The target is a four-helix bundle protein from Candidatus Wirthbacteria, and the sequence shown may be just one domain of it. Its binding site combines the N-terminal stretch (M1 to K10), the region from Y53 to F61, and a helical face running from M106 to about D117.

Target sequence: MSYPQFEDLKVWQKARELTVATATVLVSCVDDRIRDQLQRDSLTILNNIAKGYERKGSHEFDRFLYIARGYCGEYKSTLYVAEDLRCISVEQRTALYETCTDIAKMLSGLIKHLKEDHAGPAPEVKVVEASAA

Starting binder: MSFKAFLALMAIIRAIFKSDDEDELYKLAKILSKYFSKKQIRLALFLLYGDEEETEKKFKEIEKLIEEVKKEE

Predicted starting complex, target first:
Amino acid sequence: MSYPQFEDLKVWQKARELTVATATVLVSCVDDRIRDQLQRDSLTILNNIAKGYERKGSHEFDRFLYIARGYCGEYKSTLYVAEDLRCISVEQRTALYETCTDIAKMLSGLIKHLKEDHAGPAPEVKVVEASAA
Amino acid sequence: MSFKAFLALMAIIRAIFKSDDEDELYKLAKILSKYFSKKQIRLALFLLYGDEEETEKKFKEIEKLIEEVKKEE
Repeated sequence: MSYPQFEDLKVWQKARELTVATATVLVSCVDDRIRDQLQRDSLTILNNIAKGYERKGSHEFDRFLYIARGYCGEYKSTLYVAEDLRCISVEQRTALYETCTDIAKMLSGLIKHLKEDHAGPAPEVKVVEASAA
Repeated sequence: MSFKAFLALMAIIRAIFKSDDEDELYKLAKILSKYFSKKQIRLALFLLYGDEEETEKKFKEIEKLIEEVKKEE
């Protein structure tokens, strides 16, 4: 029986798709600041999911999922500026926005399920959480 | 729930949905019934499948297996 890795998480797979789509769509964007910010945001979403998973505990995981969700908001906000500056088309902005929204919905669902687990039996120890800080 | 238990839970769920072996399914369902709550099972399903509708569908399949284990005990 193999143990699952962060690569097996659907939300990580979807965030990876966003990262690749961002790089592909913005290859022709001449505004370095907008391109770089969207690329950083998409990677930050992806990597907070992976980091949270590797921190060895469900209590640590939701903290990183909240951070990732915050960067989904930043990413979506920046997409409007990219469209305004004609760095991307309205069609490109819509597609990226929808993908990011799907990721945010998955993150919200995970956070909800983690809170339901935390409302059950008290977790044994949060030593992993402390060591991860 | 410890990280080791969490990894074991996700591995058990993946094994249940890949297995055609009734003896393996019985053993895995027994472990789920004994050591993991319904909330924990749903969390693991959502992590693996990413969808509330799919999570609930697969959760009901797991409930049927657990009920079969309880009837045989």

This 73-residue minibinder meets the site mainly through its first and third helices. All structures and outcomes here come from computer prediction, and no binding has been measured. Each trial makes one substitution in the best design so far and is compared with that design.

Trial 1. Binder F3, in helix 1, rests against target Y53 and K56. What does F3R do?

Prediction: The calculation strongly favors it, and it is carried forward. Arginine keeps the K56 contact, hydrogen-bonds to the Y53 backbone, and lies along E54, forming a salt bridge with it. Binder F6 also settles against Y53. The likely advantage is that arginine has both a long stem for packing and a positive tip for the nearby acid.

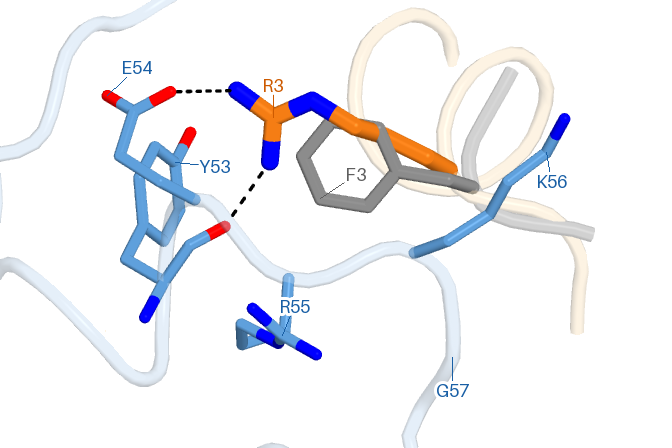
F3R beside target Y53, E54 and K56, with the old side chain in gray, the new one in orange and target residues in blue. These views use one predicted model apiece and draw its polar contacts as dashes; a bond that most other predictions lack is treated as absent in the text.

Trial 2. Binder Y49, in helix 3, only grazes target K10. How does Y49H compare?

Prediction: It ranks about the same and is not kept. Histidine is just as marginal a neighbor to K10, suggesting that neither ring contributes much. A new hydrogen bond from binder K39 to the backbone of target E116 brings no clear gain.

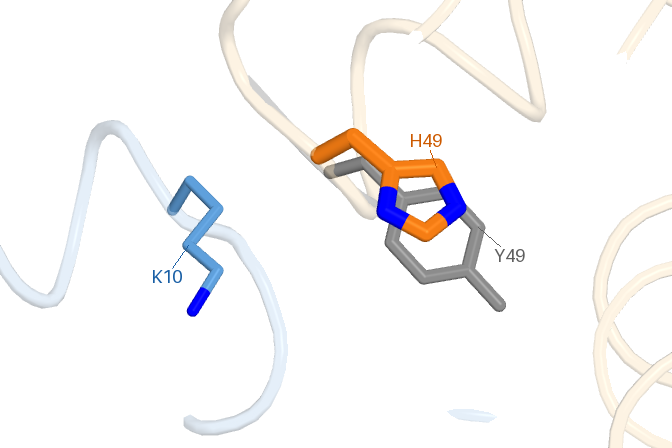
Y49H near target K10, with the old binder overlaid on the new pose.

Trial 3. Binder A11, in helix 1, touches target M1 and Y3. What follows from the larger side chain of A11L?

Prediction: The design comes out level, so alanine stays. Leucine keeps both contacts and reaches target P4, while binder R14 loses a hydrogen bond to target S2. There appears to be room here, but no net reward for filling it.

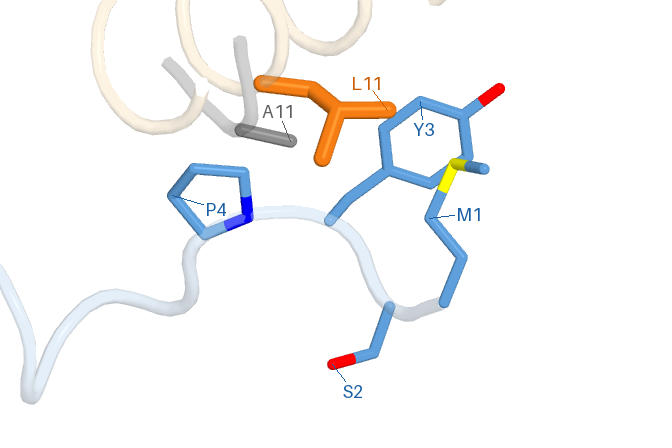
A11L alongside target M1, S2, Y3 and P4.

Trial 4. Binder F6, in helix 1, now leans on target Y53. How does F6N fare?

Prediction: It underperforms in silico and is dropped. Asparagine makes no lasting contact with the target, and binder R14 loses its hydrogen bond to target S2. A small polar residue may support this part of the binder less well than a hydrophobic one, particularly as asparagine is a poor helix former.

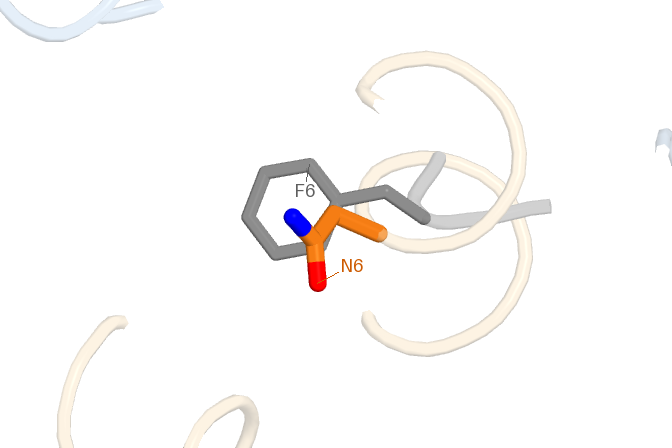
F6N, with the old binder overlaid on the new pose and no target residue near enough to draw.

Trial 5. Binder R3 pairs with target E54, contacts K56 and hydrogen-bonds to the Y53 backbone. What is the effect of R3Y?

Prediction: Predicted affinity is lower, and arginine remains. Tyrosine lies against target K56 and G57, without the salt bridge or the bond to Y53. Together with the original phenylalanine, this suggests that an aromatic ring is a poor substitute for a positive charge here.

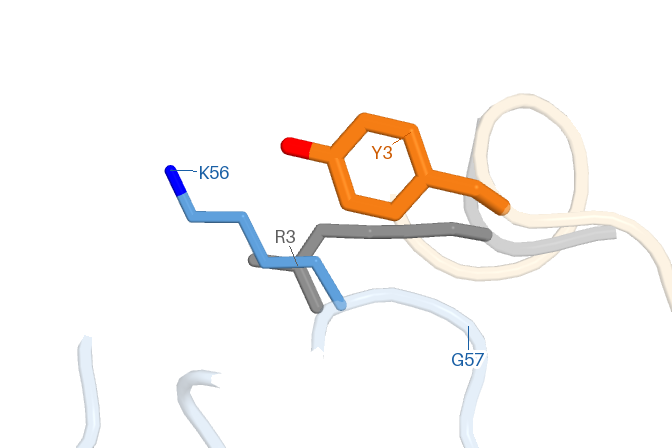
R3Y next to target K56 and G57, with the old binder overlaid on the new pose.

Trial 6. Binder I12, in helix 1, now just brushes target M1. What happens when I12E puts an acid there?

Prediction: The ranking hardly moves, and the substitution is set aside. Glutamate has only a glancing contact with A130 in the target's tail, and binder Q40 gains a hydrogen bond to target D117. Position 12 seems too peripheral for this change in chemistry to matter.

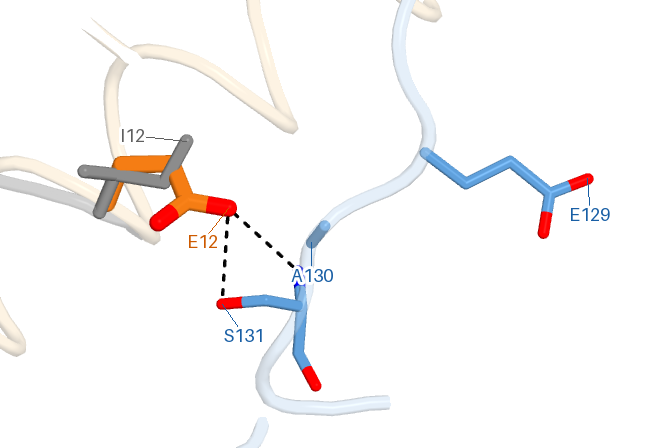
I12E near target E129, A130 and S131, with the old binder overlaid on the new pose.

Trial 7. Binder L47, in helix 3, nestles against target L9, F61 and L110 and shares a backbone hydrogen bond with K10. Where does L47V rank?

Prediction: It roughly ties with the best design so far, which keeps leucine. Valine holds on to L9 and L110 but loses F61 and the K10 bond. Binder M10 now meets target Y53 in place of binder F6, and binder L48 meets target P4. These shifts may compensate for the shorter side chain.

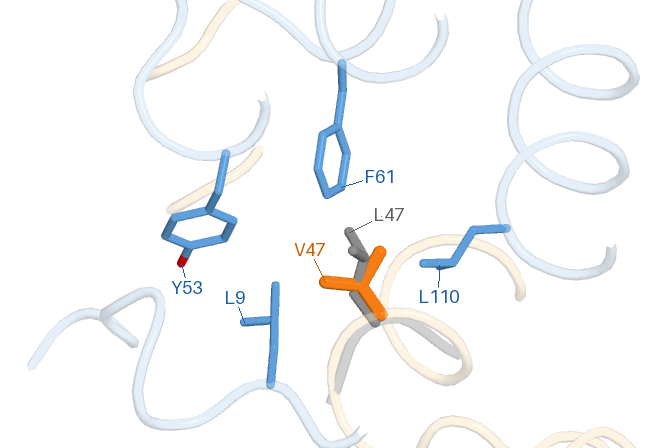
L47V among target L9, Y53, F61 and L110, with the old binder overlaid on the new pose.

Trial 8. Binder L47 still occupies the patch formed by target L9, F61 and L110. What about L47Y?

Prediction: This ranks far worse and is discarded. The complex cannot be modelled with confidence, so no new contacts can be trusted. Since leucine and valine both fit, tyrosine is plausibly too bulky for the space, or its hydroxyl ill suited to the nonpolar surroundings.

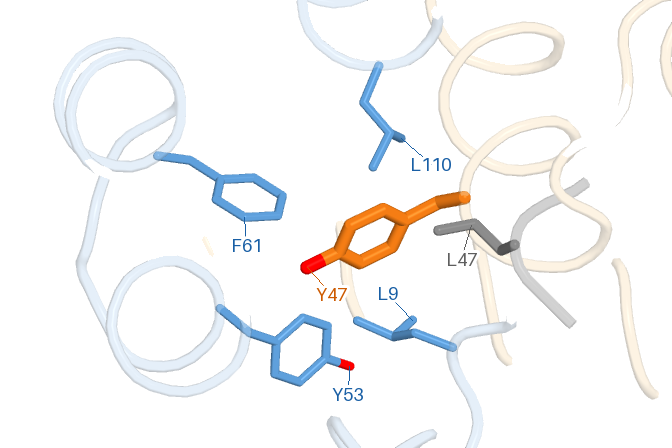
L47Y with target L9, Y53, F61 and L110.

Trial 9. Binder L7, in helix 1, sits against target Y3 and Y53. How does the polar replacement L7Q perform?

Prediction: It comes out ahead and joins F3R in the best design so far. Glutamine retains Y3, gives up Y53 and hydrogen-bonds to the backbone of P4. Binder M10 takes up contact with target L9 and Y53, binder F6 moves from Y53 to S58, and binder R14 lets go of target S2. The gain probably comes from an amide satisfying an exposed backbone group, which leucine cannot do, perhaps helped by the repacking.

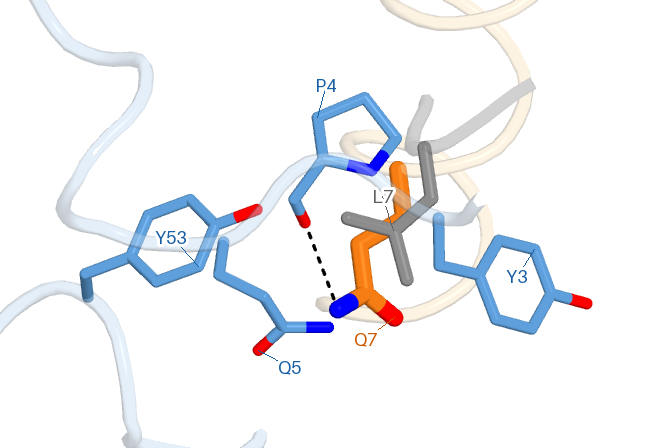
L7Q beside target Y3, P4, Q5 and Y53.

Trial 10. The binder's own M1, just ahead of helix 1, hydrogen-bonds through its backbone to target S58. What does M1Q change?

Prediction: The calculation disfavors it, so methionine stays. Glutamine has no persistent target contact. Binder F6 also leaves S58, and binder R3 loses a backbone hydrogen bond it now makes with target K56. Any residue could supply the same backbone, so methionine's side chain may act indirectly, by positioning the start of the chain.

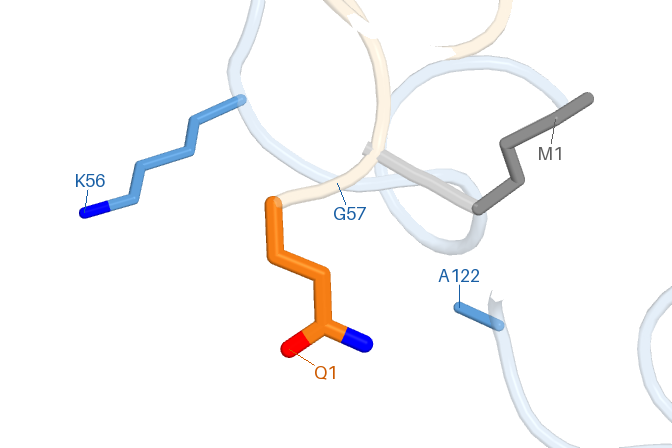
M1Q near target K56, G57 and A122, with the old binder overlaid on the new pose.

Trial 11. Binder L48, in helix 3, makes only faint contact with target D8 and K10. What is the result of L48E?

Prediction: The design falls far behind and is not retained. Glutamate is equally tenuous in its contacts. Although binder R14 engages D8 further, binder L47 loses its backbone bond to K10 and binder M10 loses target Y53. Repulsion from D8, or the loss of leucine's packing within the binder, could be responsible; the contacts do not settle which.

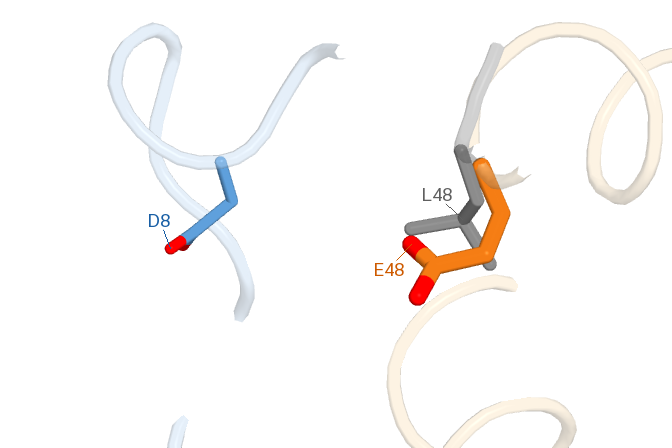
L48E close to target D8.

Trial 12. Binder F46, in helix 3, spreads across target M106, G109, L110 and H113. How does F46N compare?

Prediction: Predicted affinity is much lower, and phenylalanine is kept. Of those partners, asparagine reaches only L110. Because G109 has no side chain, it probably leaves a shallow hollow on the target helix that a broad ring can cover and a small amide cannot.

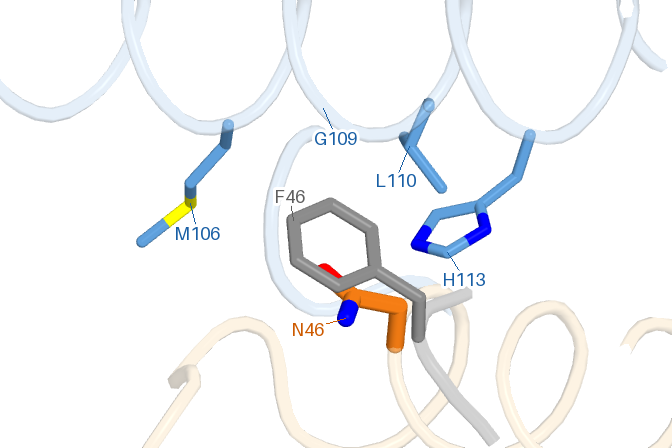
F46N facing target M106, G109, L110 and H113.

Trial 13. Binder R3 packs along target E54 and K56, with a salt bridge to the first and a backbone hydrogen bond to the second. What does R3Q give?

Prediction: It ranks worse, leaving arginine in place. Glutamine hydrogen-bonds to the backbone of target Y53 but loses the E54 and K56 contacts, and binder M1 loses its bond to the S58 backbone. Polarity alone seems insufficient: arginine's charge and reach set it apart from everything else tried here.

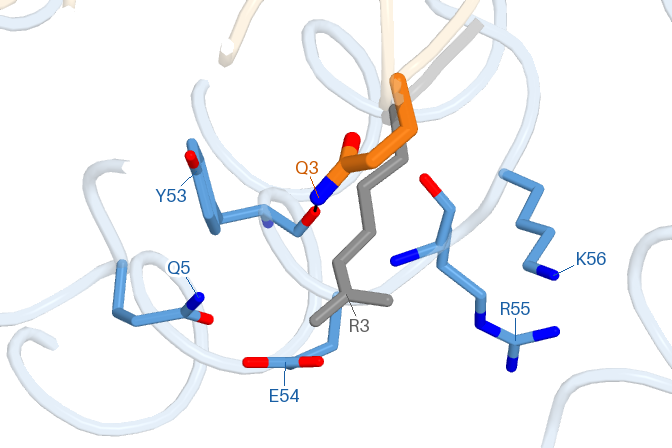
R3Q with target Q5, Y53, E54, R55 and K56.

Trial 14. Binder F6 currently rests on target S58. How does F6L turn out?

Prediction: It outperforms the best design so far in silico and is adopted. Leucine has no stable contact with the target, though binder A8 now touches target Y3. Asparagine also lacked contact here and did worse, albeit before L7Q, so the interface offers little explanation. Leucine may preserve hydrophobic packing in the binder while suiting the helix better than phenylalanine.

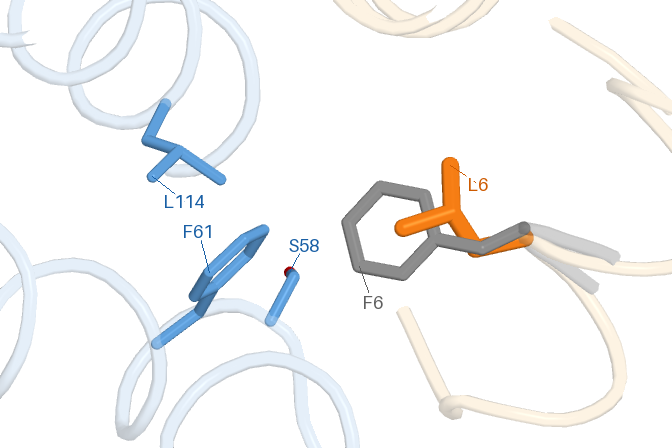
F6L near target S58, F61 and L114.

Trial 15. Binder S33, in helix 2, has no regular contact with the target. What is the effect of S33G?

Prediction: The calculation shows no real preference, and serine stays. Glycine is likewise out of contact. It often destabilizes helices, but no such cost is evident at this position away from the interface.

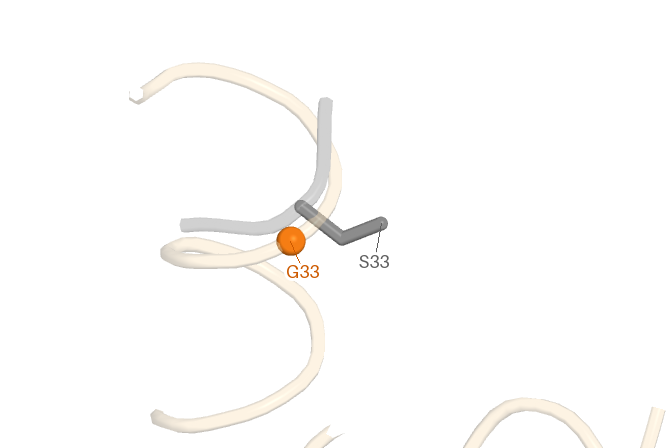
S33G, with no target residue near enough to draw.

Trial 16. Binder M1 still holds target S58 through backbone hydrogen bonds. How does M1K fare?

Prediction: It comes out behind and is dropped. Lysine finds no lasting partner, binder R3 loses its backbone bond to target K56, and binder A8 leaves target Y3. The resemblance to M1Q suggests that polar side chains, charged or neutral, seat this end of the binder less well than methionine.

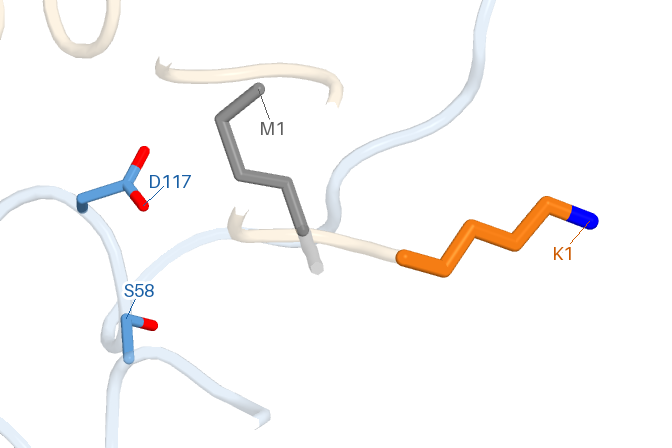
M1K near target S58 and D117, with the old binder overlaid on the new pose.

The best design overall is that of trial 14, carrying F3R+F6L+L7Q. It ranks far better than the starting binder, and its interface is predicted with confidence.

Final binder: MSRKALQALMAIIRAIFKSDDEDELYKLAKILSKYFSKKQIRLALFLLYGDEEETEKKFKEIEKLIEEVKKEE

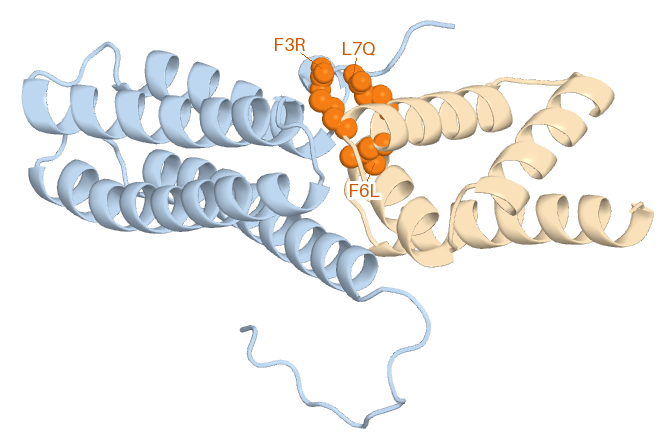
The whole final complex, with the target in pale blue, the binder in pale orange and the side chains that differ from the start as orange spheres.

The predictions favor a binder with a hydrophobic center and well-placed polar groups around it. On helix 3, position 46 calls for a broad nonpolar side chain such as phenylalanine over target M106, G109, L110 and H113. Position 47 suits leucine or valine against target L9 and L110. On helix 1, the preferred residues are arginine at position 3, for target E54 and K56, and glutamine at position 7, for the target's P4 backbone. Methionine at position 1 and leucine at positions 6 and 48 seem to help indirectly.

Binder M10 against target P4, L9 and Y53, binder R14 with target D8, binder L43 against target H113 and L114, and binder E52 with target H113 also contribute to the modelled interface, though none is varied here. Positions 11, 12, 33 and 49 tolerate the substitutions tried without benefiting from them. The calculations argue most strongly against asparagine at 46, tyrosine at 47 and glutamate at 48, and they also disfavor glutamine or lysine at 1, aromatic residues or glutamine at 3, and asparagine at 6.